A lone tryptophan, in a helical surface rich in alanine and dotted with acidic side chains, marked the binding site on the bacterial enzyme (4S)-4-hydroxy-5-phosphonooxypentane-2,3-dione isomerase. An 89-residue minibinder was varied against this surface, each mutant being made from the best design so far, here called the current lead. All structures and effects on binding were inferred by computation, and none was measured.

The target sequence was: MIVTLAFLDIKPESIDDFIAASRANAEASRQEPGVTRFDLTRQLDVPTNFTLVEEYQDVDAVEAHRTTDHYLTWKAAVEPMQATPRHSHRYEIL

The starting binder was: SLDELSPEEKVKFLVILMIALPEVSRENPGVRLSYSEVFRYFRENPEEFAELIKEHRKKSREEFEKYMKKFLEKVLKEVEEERKRKENQ

Predicted complex (target, then binder):
């Protein structure tokens, strides 16, 4: 099991569009065979900060996700919405 | 092609597509239209895609969302007809 946490800081004027696009991507991502969790979360203290909580069966599923049309569409749509470059880290579940 | 759009137009187009497609799927239970099938439709129907872009430029955000939803309902219908023909082969 692999967990990916992706951290995004979103321009205030783009928040509604970001949420809509990211919810659509999450819905499509949960239908991928190797994806076991895909949640959009918002930081309570800083409502322009979001975290995608993603869980995959293995590294091959992580790489497969990055080739999907819904991921590539999401990436192209949200990159201009980001106040700073997003960053992510991969974790293994112990 | 989407590459003919300015970066700003492309982002707005893609956001509207991402909003509309799940709505069409929810409103048509038992059938699903994938992003891959939509992009394939654009490639195979360049004149319809060009008209969609013309309407995107012409309409307000709200008007184009409704237009996109109707467009995707048409695409879903055509994809379903294609699936049925292949099942009969």
């Amino acid at each position: 099991m692999i967990v990916t946490l992706a951290f995004l800081d979103i321009k205030p004027e783009s928040i509604d569009d970001f949420i809509a696009a990211s919810r659509a991507n999450a819905e499509a991502s949960r239908q991928e065979p190797g994806v076991t969790r895909f949640d959009l979360t918002r930081q309570l203290d800083v409502p322009t900060n979001f975290t995608l909580v993603e869980e995959y069966q293995d590294v091959d599923a992580v790489e497969a996700h990055r080739t999907t049309d819904h991921y590539l569409t999401w990436k192209a749509a949200v990159e201009p919405m980001q106040a700073t470059p997003r960053h992510s880290h991969r974790y293994e579940i112990l | 092609s989407l590459d003919e759009l300015s970066p700003e137009e492309k982002v707005k187009f893609l956001v509207i597509l991402m909003i509309a497609l799940p709505e069409v799927s929810r409103e048509n239970p038992g059938v699903r239209l994938s992003y891959s099938e939509v992009f394939r439709y654009f490639r195979e129907n360049p004149e319809e895609f060009a008209e969609l872009i013309k309407e995107h430029r012409k309409k307000s955000r709200e008007e184009f969302e409704k237009y996109m939803k109707k467009f995707l309902e048409k695409v879903l219908k055509e994809v379903e007809e294609e699936r049925k023909r292949k099942e009969n082969q």

The binder's first helix lay across the site, with M18 reaching the target's tryptophan, W74. Its second helix met target D69 and H70, and its fourth reached target D17.

The first mutant carried R61L, which replaced a fourth-helix arginine that formed a salt bridge with target D17. The change was predicted to be harmful. The binder could no longer be placed on the target with confidence, plausibly because leucine had neither the reach nor the positive charge to pair with aspartate.

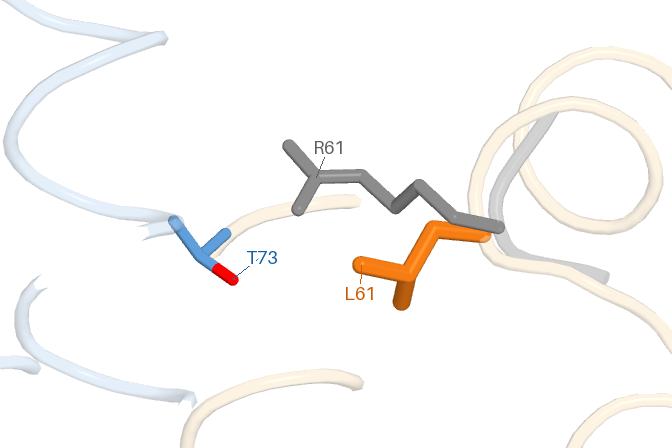
R61L is shown near target T73 with the old binder laid onto the new pose, the old side chain in gray, the new in orange and target residues in blue. In every panel, a dashed line is a polar contact in that particular model; only those that persist from model to model count as bonds in the text.

L14I, in the first helix, altered a leucine that rested against target T73 and A76. By the model, this mutant was less likely to bind, and no reliable arrangement of the complex emerged. Isoleucine matches leucine in size but branches closer to the backbone, so shape probably mattered here.

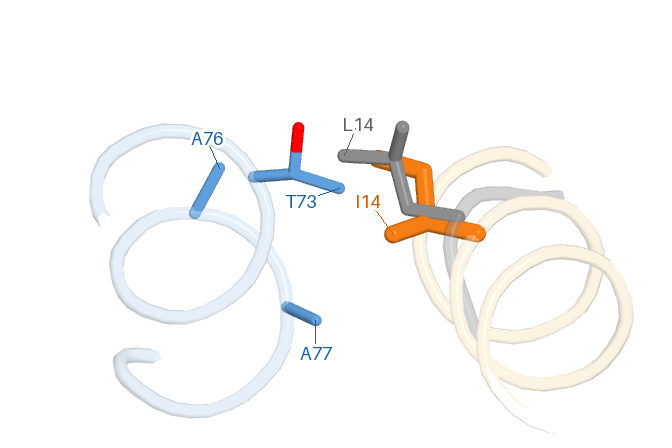
L14I is shown with target T73, A76 and A77.

M18Y put an aromatic ring in place of the methionine that touched target A21, A24, N25, T73 and W74. The model judged it harmful and left the binder's position uncertain. A slender, flexible methionine can bend to fit between helices, where a rigid tyrosine ring may have lacked room.

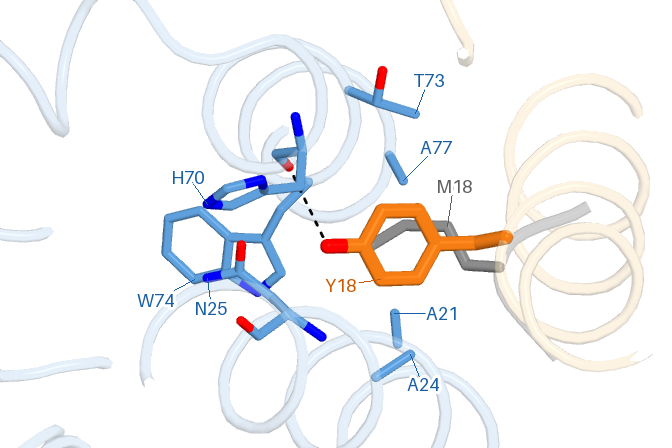
M18Y is shown among target A21, A24, N25, T73 and W74.

V15N exchanged a first-helix valine, which leaned on target D17, for a small amide. The mutant was less likely to bind in the prediction, so the starting design remained the current lead. No dependable contacts could be assigned, but asparagine may have been too polar for a position partly shielded from water.

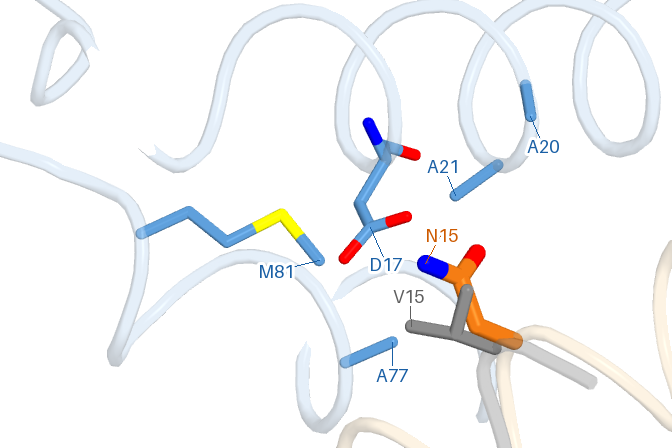
V15N is shown with target D17, A20, A21, A77 and M81.

P7E changed a proline near the beginning of the first helix that had no consistent contact with the target. This was predicted to be helpful, and the mutant became the current lead. The glutamate lay against target P80, while binder V11 lost its contact with target A77. Since proline offers no charge to pair with, the benefit probably came from longer reach or an adjustment of the helix end.

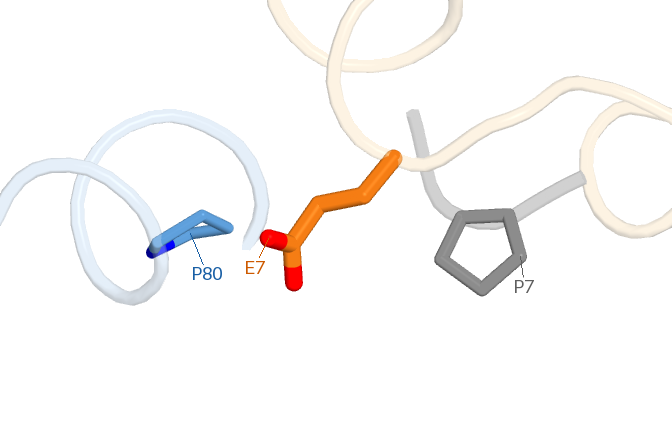
P7E is shown beside target P80.

V11A and I19V together shortened first-helix side chains that touched target P80 and A20, respectively. The model found the mutant more likely to bind, and both changes joined E7 in the current lead. Binder A11 now sat against target A77, whereas V19 only grazed target A20. Less bulk may have let the helix settle more comfortably, although neither change could be credited alone.

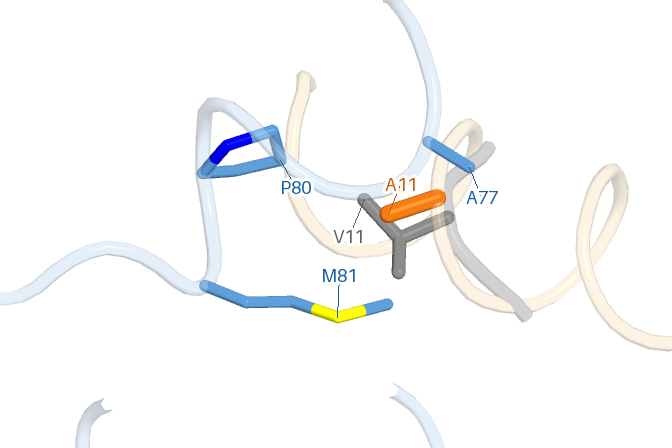
V11A is shown with target A77, P80 and M81.

V15Y placed a large aromatic side chain where valine had met target D17. It was predicted to be very harmful, and the binder had no trustworthy placement afterward. The ring was probably more than the space between the binder's helix and the target could accommodate.

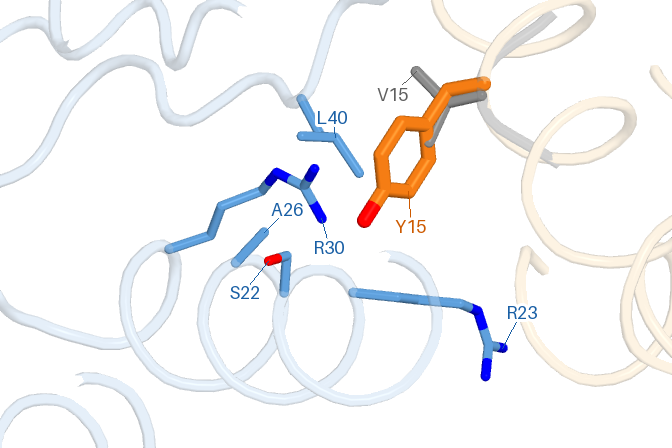
V15Y is shown near target S22, R23, A26, R30 and L40, with the old binder laid onto the new pose.

L14I was then made in the current lead, where the leucine touched target A76 and A77. The mutant was less likely to bind, by the model. Isoleucine kept only the A77 contact, and a new salt bridge between binder K12 and target D17 did not compensate. The same outcome on different backgrounds suggested a preference for leucine's shape.

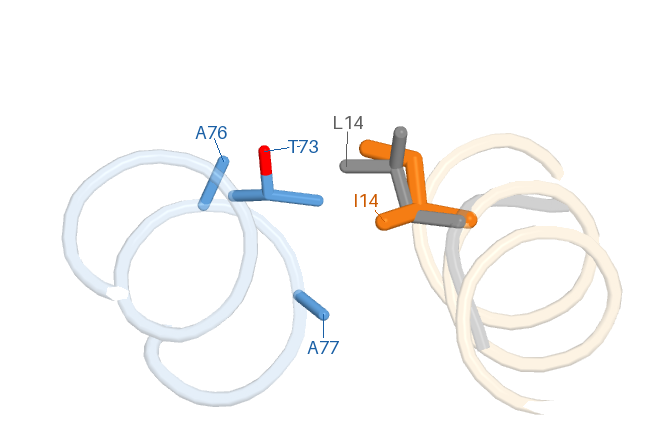
L14I is shown against target T73, A76 and A77.

R61K substituted lysine for the arginine paired with target D17. The change was predicted to be harmless but brought no gain, and arginine stayed. Lysine formed the same salt bridge. Set beside R61L, this suggested that the position needed a positive charge on a long side chain, which either residue could supply.

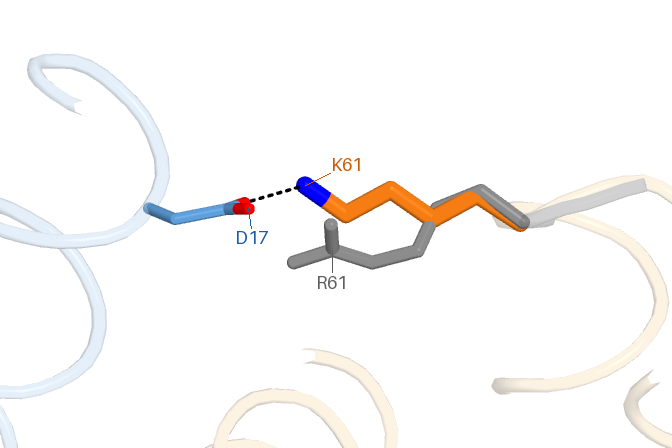
R61K is shown with target D17.

P22D replaced a first-helix proline that had touched target A24 at the start but by now had no persistent partner. The prediction was that this helped, and D22 entered the current lead. Aspartate lay against target A24, while binder M18, V19 and the loop residue R32 gained contacts with target N25, A20 and Q31, respectively. In exchange, binder M18 left target A24, R26 lost its salt bridge to target E27, and S36 lost a backbone hydrogen bond to target D69. Proline lacks the backbone hydrogen that helices use for bonding, so its removal may have mattered more than the added charge.

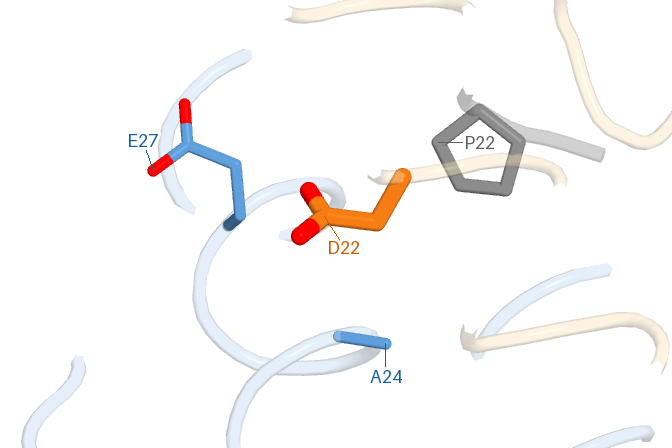
P22D is shown with target A24 and E27.

A11R enlarged the alanine against target A77, and in the same mutant Y35F removed the hydroxyl from a second-helix tyrosine lying on target D69, H70 and T73. By the model, binding became far less likely. R11 met target P80, and F35 traded target D69 for A24 and A28. Binder V15 gained target A77 and M81, and D22 gained target A20, but E7 parted from target P80 and L14 from target A76 and A77. The binder appeared to have shifted across the site, and either change could have been responsible.

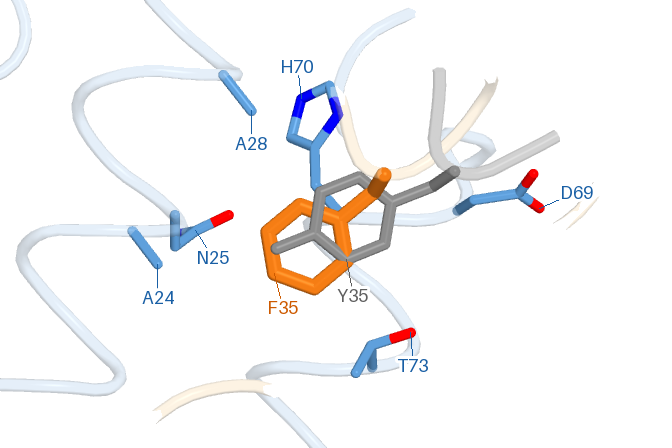
Y35F is shown among target A24, A28, D69, H70 and T73.

V15K introduced a positive charge at the valine touching target D17. The model rated this as strongly harmful and found no convincing way to seat the binder. A neighboring acid did not guarantee a salt bridge: the position also lay near target alanines and M81, where burying a long, charged side chain was probably costly.

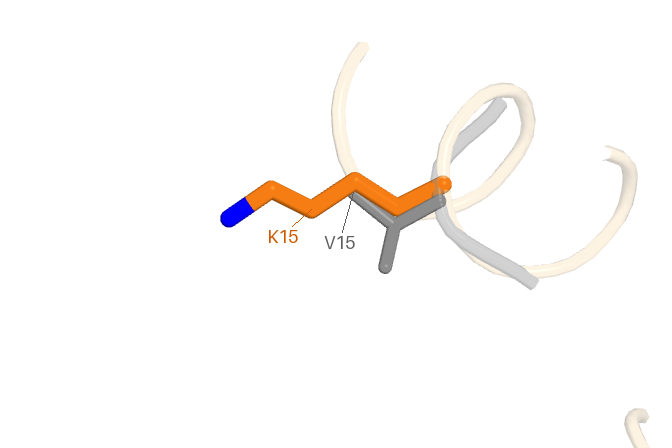
V15K is shown with the old binder laid onto the new pose and no target residue close enough to draw.

Y35W and F39L changed the second helix, where the tyrosine covered target D69, H70 and T73 and the phenylalanine touched D69. Together they were predicted to be harmful. Both replacements kept those partners, and binder R26 regained its salt bridge with target E27, yet binder E7, V15 and D22 lost target P80, D17 and A24, respectively. Reshaping one helix may have unseated its neighbor, though the separate effects of the changes remained unknown.

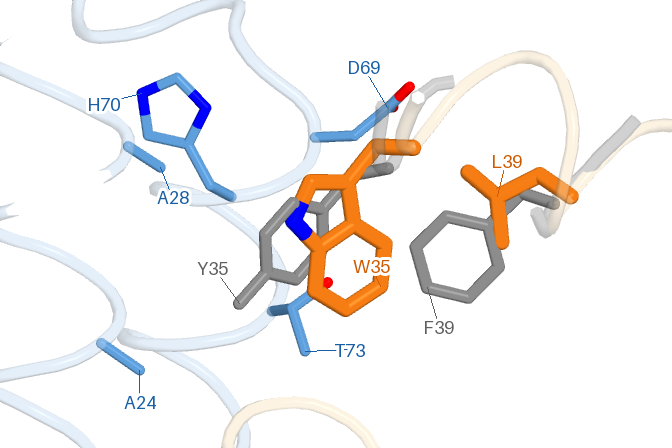
Y35W and F39L are shown with target A24, A28, D69, H70 and T73.

L14V shortened the leucine that now spanned target T73, A76 and A77. This mutant was far less likely to bind, according to the model. Valine merely brushed T73 and A77, and binder E7, A11 and M18 lost target P80, A77 and N25, respectively. As with isoleucine, a side chain branched near the backbone seemed unable to reproduce leucine's fit.

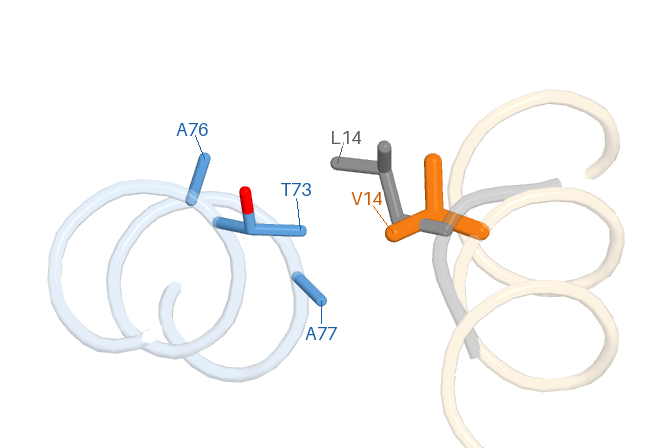
L14V is shown with target T73, A76 and A77.

V15L and D22E each lengthened a side chain, the first touching target D17 and the second target A24. The pair was predicted to be harmless, with no advantage, and was not kept. L15 added target A21 and M81, while E22 added target E27, bringing like charges close. Binder A11 gained target P80 and M18 regained target A24, but E7 lost target P80 and L14 lost target A76 and A77. Gains and losses may have roughly cancelled.

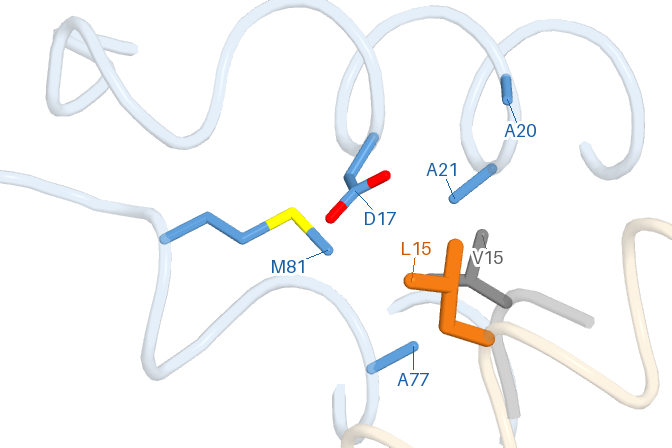
V15L is shown among target D17, A20, A21, A77 and M81.

D22Q put a neutral amide in place of the aspartate on target A24. By the model, the mutant was about as likely to bind as the current lead, which stayed in place. Glutamine kept A24 and hydrogen-bonded to target E27. Binder R26 recovered its salt bridge to that glutamate and M18 its contact with target A24, while R32 left target Q31. Negative charge at position 22 thus appeared dispensable.

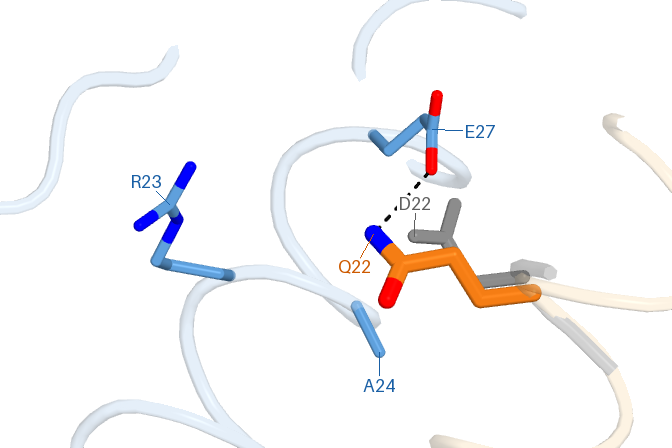
D22Q is shown with target R23, A24 and E27.

E7Y and Y35L replaced the glutamate on target P80 and the tyrosine on target D69, H70 and T73. The combination was predicted to be very harmful. Both new residues kept the same partners, while binder A11 gained target P80 and L14 lost target A77. These modest differences did not explain so large an effect, and neither change was tested alone.

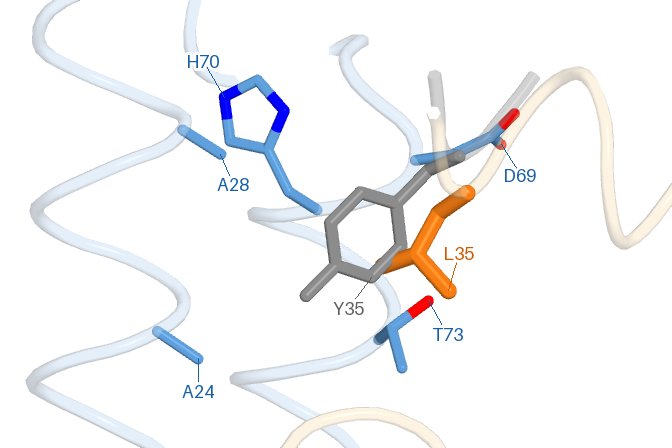
Y35L is shown with target A24, A28, D69, H70 and T73.

The best design overall carried P7E, V11A, I19V and P22D. By the model, it was far more likely to bind than the starting design, and its interface was predicted with confidence.

Its sequence was: SLDELSEEEKAKFLVILMVALDEVSRENPGVRLSYSEVFRYFRENPEEFAELIKEHRKKSREEFEKYMKKFLEKVLKEVEEERKRKENQ

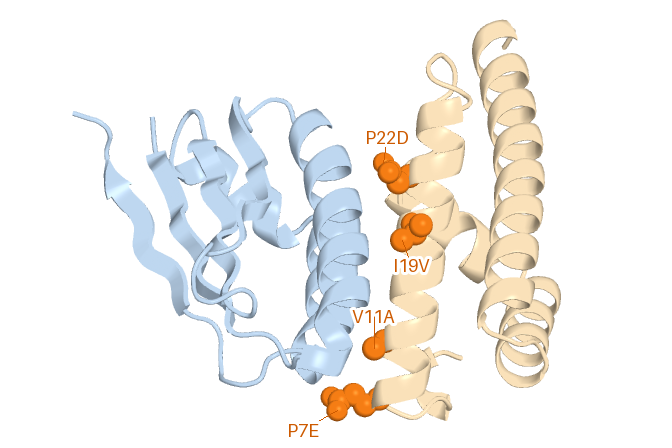
The whole final complex is shown with the target in pale blue, the binder in pale orange and the side chains that differ from the start as orange spheres.

The predictions favored a binder whose first helix offered a closely fitted, nonpolar face: leucine at 14 against target T73, A76 and A77, methionine at 18 reaching target W74, and valine at 15, where leucine was tolerated alongside D22E. Around this core they preferred alanine at 11 and valine at 19, judged as a pair, glutamate over proline at 7, and a polar residue over proline at 22. Beyond that helix, they favored arginine or lysine at 61 to pair with target D17. Binder Y35, S36 and F39 carried the contact around target D69, although Y35 and F39 were varied only in double mutants and S36 not at all.

The changes to avoid, by the model, were isoleucine or valine at 14, polar, charged or aromatic residues at 15, tyrosine at 18, and loss of the charge at 61. Replacing Y35 also called for caution, since every mutant that did so was predicted to be less likely to bind.